# Substitutions in a minibinder against Daphnia RPC9

The target was DNA-directed RNA polymerase III subunit RPC9 from Daphnia.

Target sequence: MEIIDANTAMLSNFEVLGLLNSSRVKGDQTRNQSGSLATITYEAIKYLEGTPAALQSEGCFKKFLEDVKKFGLTIKEKTMILNLRPKTDVEISLIVQSTDQERLTEEQIEELIELIQNTLPE

Starting binder: SREKLRKQIRLIENIQKNIIRYLASKFGVDDPEVREAAEEALNDPTPSTILKLLRAAEKHASPEQKKDLAIVYKLFSVLSRDLEELARILSQ

In silico complex, binder last:
């Protein structure tokens, strides 16, 4: 089995929360979990339930990813937006300024903020 | 708030340490490679140190346990990314 997947670090918090919840549901079957692993899963779910991912759905996730395409963002930047749900131009700039290049105009940043407000719940 | 960010950082750090302790207790009893990788990861909890630990642990894992290890790696990696970002935000 290949534990290492090149795409593993690109999972959003929403996707990881879904993975952990799916594993927990299957835990009602004869899957043997140590108290340690069960504790880790519980703690991880509690952490994620305190993030914007807890309010997200498959529907909003897919709509955001489709509608955000026009901004030309990297997978890392889109994942950070999903995970952090930025509200202001300063917050957006912190996410997209990682290359030290001005990549979005002020108008595009305003459009992106509106997209986030319309697709990602808070 | 800065207090919420610090709380999340502490939660992430605790989860990462508990992952490492779980792997050491589950796979490290009879394997010094697993125990050594676990000590390295506890001292420096990063995706690279956890990966070294997971590769050592995988050699002892049943097929079902390998599914658990894959989930654990995904979780650890996402937590490391979130920790990095939260630390960056907090430093402003």
């Amino acid at each position: 089995m290949e534990i290492i997947d090149a795409n593993t670090a690109m999972l959003s918090n929403f996707e990881v929360l879904g993975l952990l919840n799916s594993s927990r549901v299957k835990g009602d079957q004869t899957r043997n979990q140590s108290g340690s692993l069960a504790t880790i899963t519980y703690e991880a779910i509690k952490y994620l339930e305190g993030t914007p991912a807890a309010l997200q759905s498959e529907g909003c996730f897919k709509k955001f990813l489709e509608d955000v395409k026009k901004f030309g963002l990297t997978i890392k930047e889109k994942t950070m937006i999903l995970n952090l749900r930025p509200k202001t131009d300063v917050e957006i700039s912190l996410i997209v300024q990682s290359t030290d290049q001005e990549r979005l105009t002020e108008e595009q940043i305003e459009e992106l903020i509106e997209l986030i407000q319309n697709t990602l719940p808070e | 708030s800065r207090e919420k960010l610090r709380k999340q950082i502490r939660l992430i750090e605790n989860i990462q340490k508990n992952i490492i302790r779980y792997l050491a207790s589950k796979f490290g009893v009879d394997d010094p490679e697993v125990r050594e990788a676990a000590e390295e990861a506890l001292n420096d909890p990063t995706p690279s140190t956890i990966l070294k630990l997971l590769r050592a642990a995988e050699k002892h894992a049943s097929p079902e346990q390998k599914k658990d290890l894959a989930i654990v790696y995904k979780l650890f990696s996402v937590l490391s990314r979130d920790l990095e970002e939260l630390a960056r935000i907090l430093s402003q």

However plausible they look, all structures and binding effects here were computed, not measured.

## Helices 1, 3 and 4

The first variant made substitutions Y22I, L51M and E58N in the starting binder. Tyr22 had rested against target Ser36, Leu37 and Ile40, Leu51 against target Ile4, and Glu58 against target Ile3. Predicted affinity fell sharply. No reliable binding arrangement emerged, perhaps because isoleucine could not cover the surface under the ring.

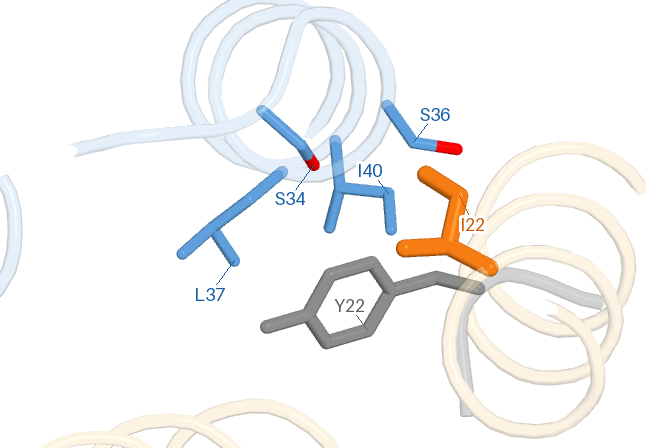
Y22I overlaid on the earlier pose, with the old side chain gray, the new one orange, and target Ser36, Leu37 and Ile40 blue. Throughout, dashed lines are the polar contacts of just the one model drawn; a bond that most other predictions lack is treated as absent in the text.

E36K, E58S and L75A altered the binder's Glu36, which lacked a steady partner, Glu58, and Leu75, which touched target Ala44. Predicted affinity fell steeply, and the binder could not be placed with confidence. Shortening Leu75 may have left a hydrophobic gap.

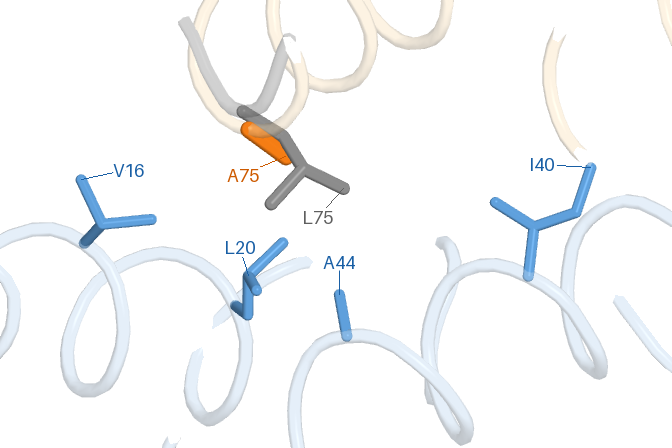
L75A beside target Val16, Leu20, Ile40 and Ala44.

N18S and R81V replaced Asn18, which touched target Ile40 and hydrogen-bonded to Glu43, and Arg81, which bonded to target Asn13 and the Ala9 and Leu11 backbone. Predicted affinity rose, and this variant became the current lead. Ser18 kept its hydrogen bond, while Val81 met target Met10, suggesting that nonpolar packing could stand in for arginine's polar contacts.

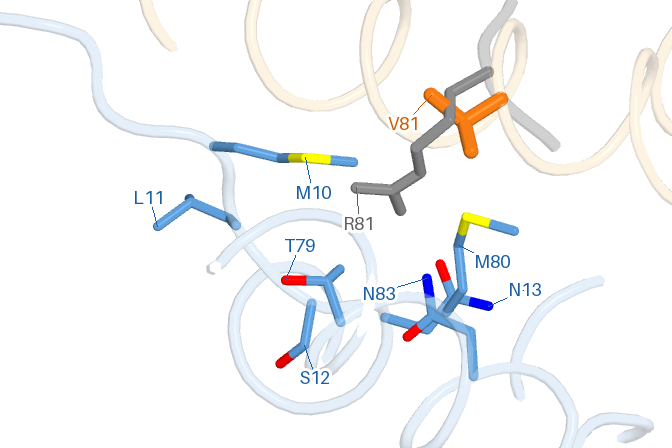
R81V among target Met10, Leu11, Asn13 and Met80.

I12M, S18L and D68N changed residues contacting target Tyr47, Glu43 and Leu37, respectively. A large fall in predicted affinity followed, with no trustworthy pose. Leucine cannot make serine's side-chain hydrogen bond, though any of the three could have been responsible.

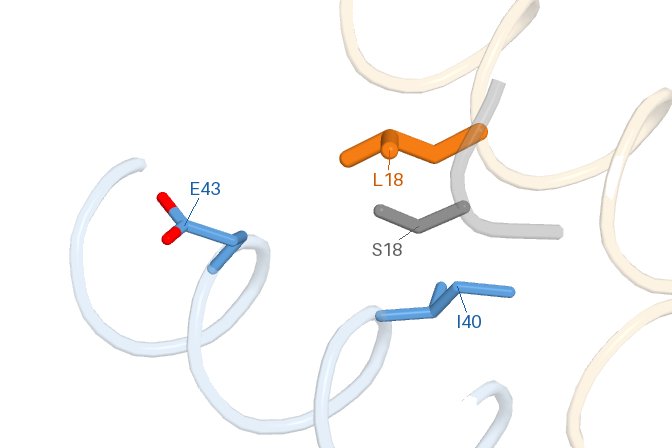
S18L near target Ile40 and Glu43.

I19Y and R21N replaced Ile19, which lay against target Ile40, and Arg21, which had no steady partner. Predicted affinity fell far below the current lead's. Tyr19 added contact with target Leu37 and a hydrogen bond to Thr41, but the binder's Ser18 and Glu58 lost hydrogen bonds. These contacts did not clearly explain the fall.

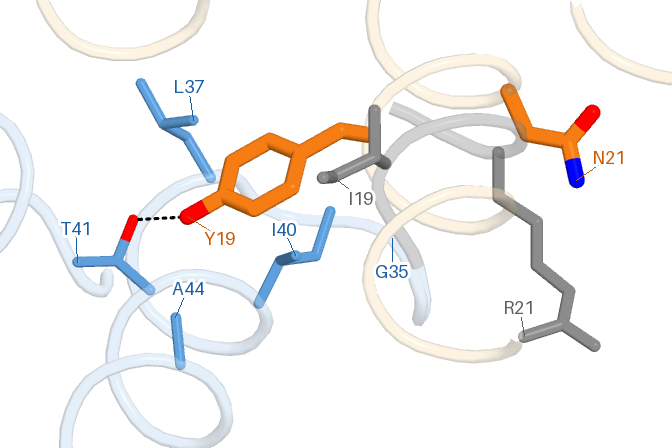
I19Y and R21N with target Leu37, Ile40 and Thr41.

Q8F, Y22H and D82P altered Gln8, which touched target Tyr47, Tyr22, over target Leu37 and Ile40, and Asp82, which hydrogen-bonded to target Asn13 and Tyr47. Predicted affinity fell heavily, leaving no dependable pose. Proline could not supply those bonds and probably distorted helix 4.

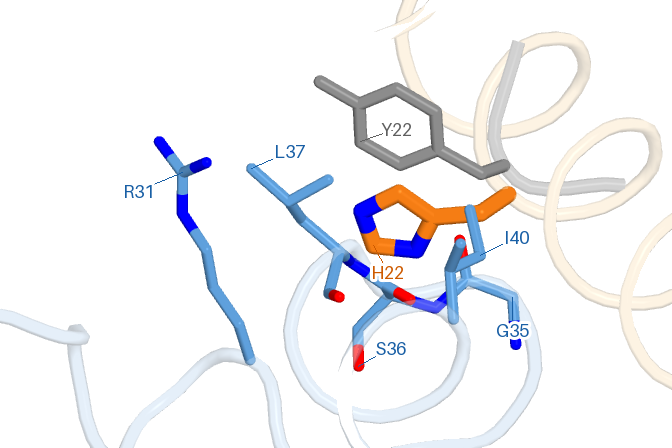
Y22H overlaid on the earlier pose, near target Ser36, Leu37 and Ile40.

## The target's N-terminus and Ile40 patch

I19Y, E58A and D82N changed Ile19 beside target Ile40, Glu58 beside target Glu2 and Ile3, and Asp82 beside target Asn13 and Tyr47. Predicted affinity held about level, so the current lead stayed. Tyr19 again bonded to target Thr41, Asn82 preserved aspartate's hydrogen bonds, and Ala58 lost steady contact. Gains and losses may have cancelled.

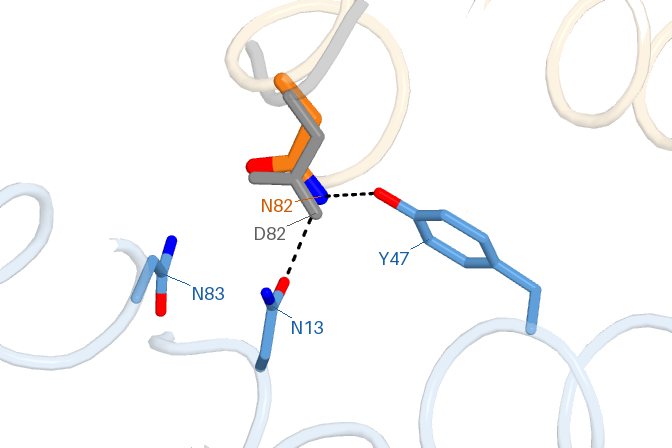
D82N with target Asn13, Tyr47 and Asn83.

A70E, Y73R and Q92N replaced Ala70 on target Ile3, Tyr73 on target Ile4 and Thr8, and Gln92, which grazed target Leu94. Predicted affinity was essentially unchanged, and the variant was set aside. Glu70 had no steady partner, Arg73 only brushed target Asn7, and Asn92 remained marginal. Contacts with target Ile3 also disappeared, suggesting that this edge contributed little.

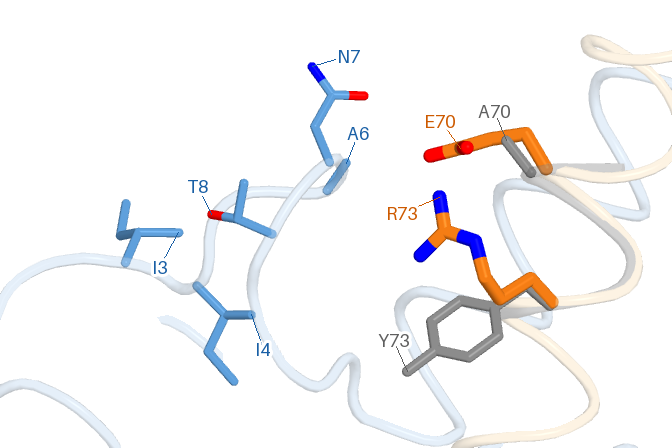
Y73R and A70E near target Ile3, Ile4, Asn7 and Thr8.

I19V, Y22I and D82S shrank two side chains on target Ile40 and the one bonding to target Asn13 and Tyr47. The result was a steep fall in predicted affinity. No convincing pose remained, possibly because the smaller residues could not reach their partners.

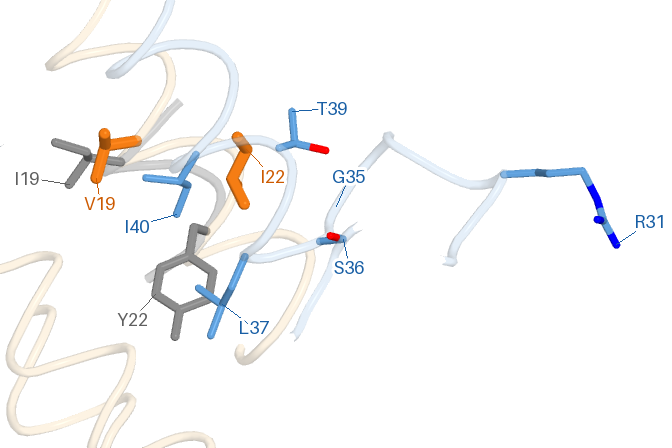
Y22I and I19V beside target Ser36, Leu37 and Ile40.

Y22Q and L54W replaced the ring over target Ser36, Leu37 and Ile40 and a leucine that skimmed target Ile4. Predicted affinity fell sharply. The binder shifted, with Trp54 against target Ile4 and Gln22 reaching only target Ile40. Every replacement of Tyr22 had accompanied a large fall, implicating its ring, although none was tested alone.

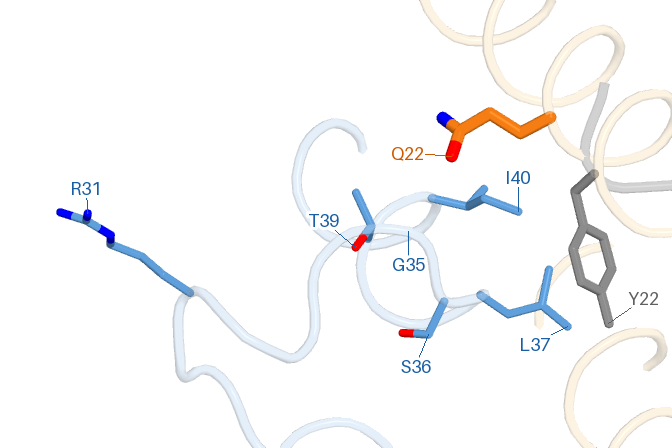
Y22Q facing target Ser36, Leu37 and Ile40.

## Around target Val16 and Tyr47

I19Y, V78A and D82N changed Ile19 on target Ile40, Val78 on target Asn13 and Val16, and Asp82, bonded to target Asn13 and Tyr47. Predicted affinity rose, and all three entered the current lead. Tyr19 covered target Leu37 and Ile40 and bonded to Thr41's side chain and backbone. Ala78 still touched target Val16, Asn82 kept its bonds, and the binder's Asp68 gained a salt bridge to target Arg24. Since I19Y and D82N had been neutral alongside E58A, either the smaller residue at 78 or retaining Glu58 probably made the difference.

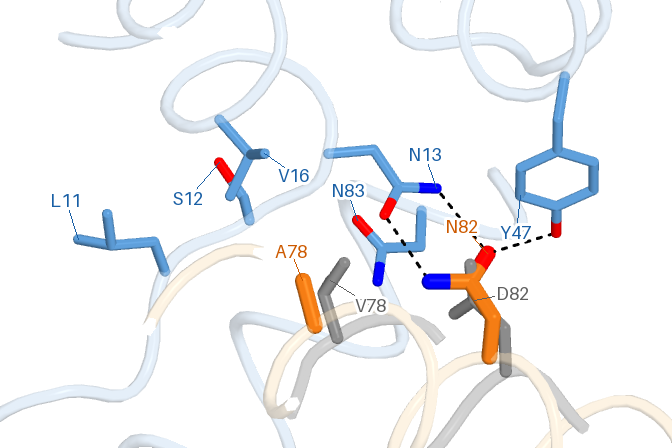
D82N and V78A with target Asn13, Val16 and Tyr47.

S18M, L75W and A78H enlarged Ser18, now on target Ile40, Leu75 on target Val16, Leu20 and Ala44, and Ala78 on target Val16. Predicted affinity fell a long way. Each new side chain reached additional residues, but the binder moved and its Tyr19 lost the bonds to target Thr41. The bulk probably disturbed a close fit.

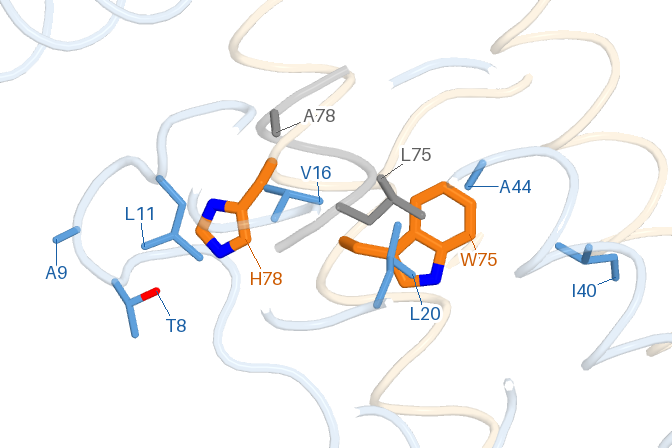
L75W and A78H among target Leu11, Val16, Leu20 and Ala44.

L11R, P47E and S77I replaced the binder's Leu11, which touched target Tyr47, and its Pro47 and Ser77, which lacked steady partners. A rise in predicted affinity made this the current lead. Arg11 stayed on target Tyr47, Glu47 grazed target Ala6, Ile77 brushed target Met10, and Arg88 gained a bond to the target's Ile95 backbone. Arginine's long stem can pack while its charge stays solvated, but these modest changes revealed no single cause.

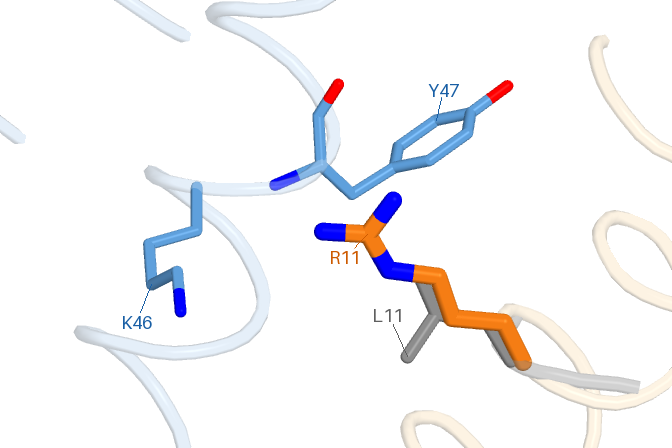
L11R beside target Lys46 and Tyr47.

R11L, V81R and N82D restored starting residues in place of Arg11 on target Tyr47, Val81 on target Met10 and Met80, and Asn82, bonded to target Asn13 and Tyr47. Predicted affinity fell greatly. Positions 11 and 82 kept their partners, but Arg81 traded both methionines for the target's Leu11 backbone, and the binder's Glu84 lost its salt bridge to target Lys76. A compact nonpolar residue may suit the methionine patch better.

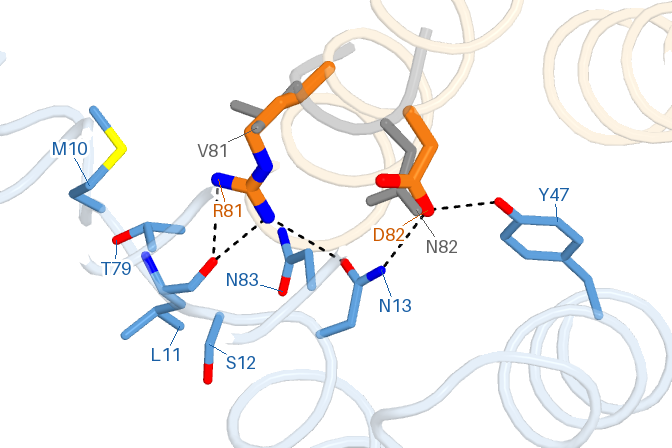
N82D and V81R near target Met10, Leu11, Asn13 and Tyr47.

## Helix 4 and its flanks

I12M, E58F and I77L changed residues touching target Tyr47, Ile4 and, lightly, Met10, respectively. Predicted affinity fell steeply. Met12 kept its partner, Phe58 moved to target Ile3, and Leu77 skimmed target Thr8 and Ala9. The binder's Asp68, Asn82 and Glu84 lost packing, so helix 4 may have sat less snugly.

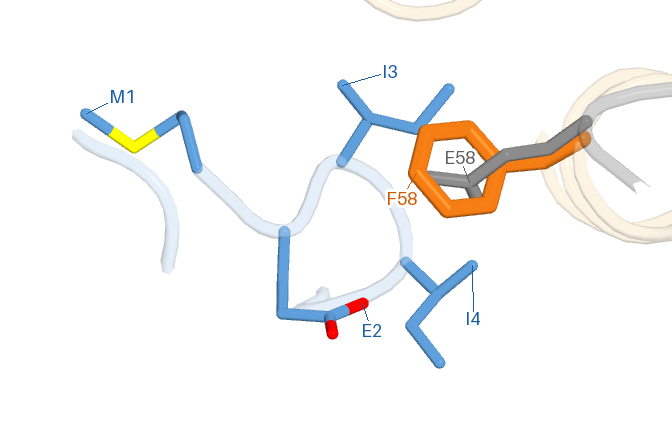
E58F beside target Met1, Glu2, Ile3 and Ile4.

I71L, I77L and E84I replaced Ile71 on target Leu19, Ile77 near target Met10, and Glu84, which paired with target Lys76 and touched Met80. There was a large fall in predicted affinity. Leu71 met target Leu20 and Leu77 met target Ala9, while Ile84 had no steady contact. Losing the salt bridges to target Lys76 and Arg24 probably contributed.

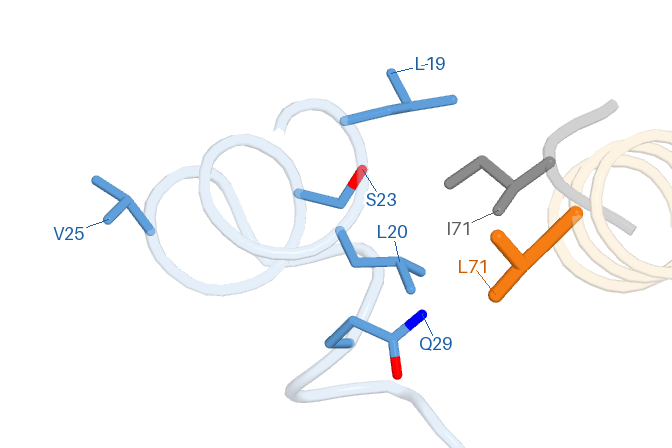
I71L near target Leu19, Leu20 and Ser23.

L79A, N82S and E84R altered Leu79 on target Tyr47, Asn82, bonded to target Asn13 and Tyr47, and Glu84, paired with target Lys76. Predicted affinity fell sharply. Ala79 scarcely reached target Asn13, Ser82 switched to target Asn83, and Arg84 found no steady partner. The shorter residues probably left target Tyr47 poorly covered, while the lysine may have repelled arginine.

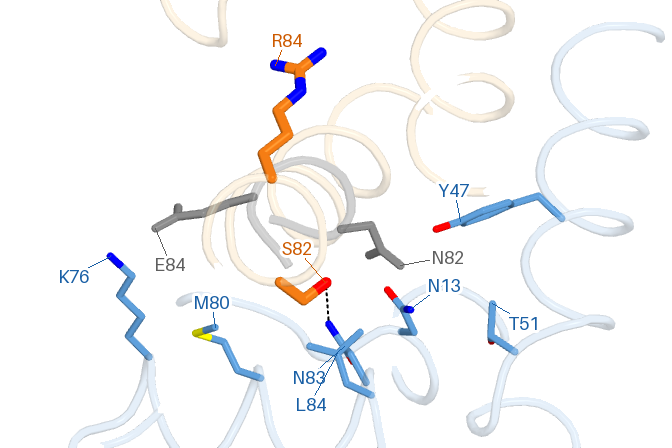
N82S and E84R with target Asn13, Tyr47, Lys76 and Asn83.

## The whole interface

The best design carried L11R, N18S, I19Y, P47E, S77I, V78A, R81V and D82N, and its predicted affinity was far above the starting binder's.

Final binder: SREKLRKQIRRIENIQKSYIRYLASKFGVDDPEVREAAEEALNDPTESTILKLLRAAEKHASPEQKKDLAIVYKLFIALSVNLEELARILSQ

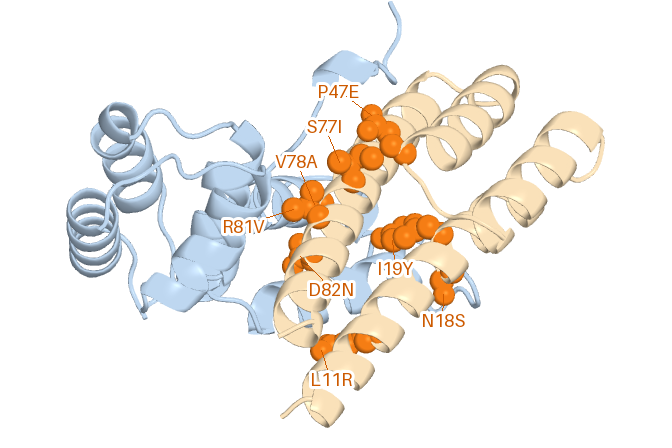
The final complex, with the target pale blue, the binder pale orange, and side chains that differ from the start as orange spheres.

Because substitutions always came in groups, preferences at single positions remain inferences. On binder helix 1, the predictions favored tyrosines at 19 and 22 over target Leu37 and Ile40, with Tyr19 bonding to target Thr41, though its benefit depended on the accompanying changes. They also favored a small residue at 18, and Arg11 and Ile12 against target Tyr47.

On binder helix 4, they favored closely fitting nonpolar residues: Leu75 and Ala78 by target Val16, Leu79 on target Tyr47, and Val81 on target Met10 and Met80. Around these, they favored Asn82 bonding to target Asn13 and Tyr47, and acidic residues at 68 and 84 facing target Arg24 and Lys76. Binder positions 70, 73 and 92 appeared more tolerant.

The predictions argued against replacing the binder's Tyr22, adding bulk at 18, 75 and 78, trimming Leu75 or Leu79 to alanine, putting proline or serine at 82, or removing the negative charge at 84.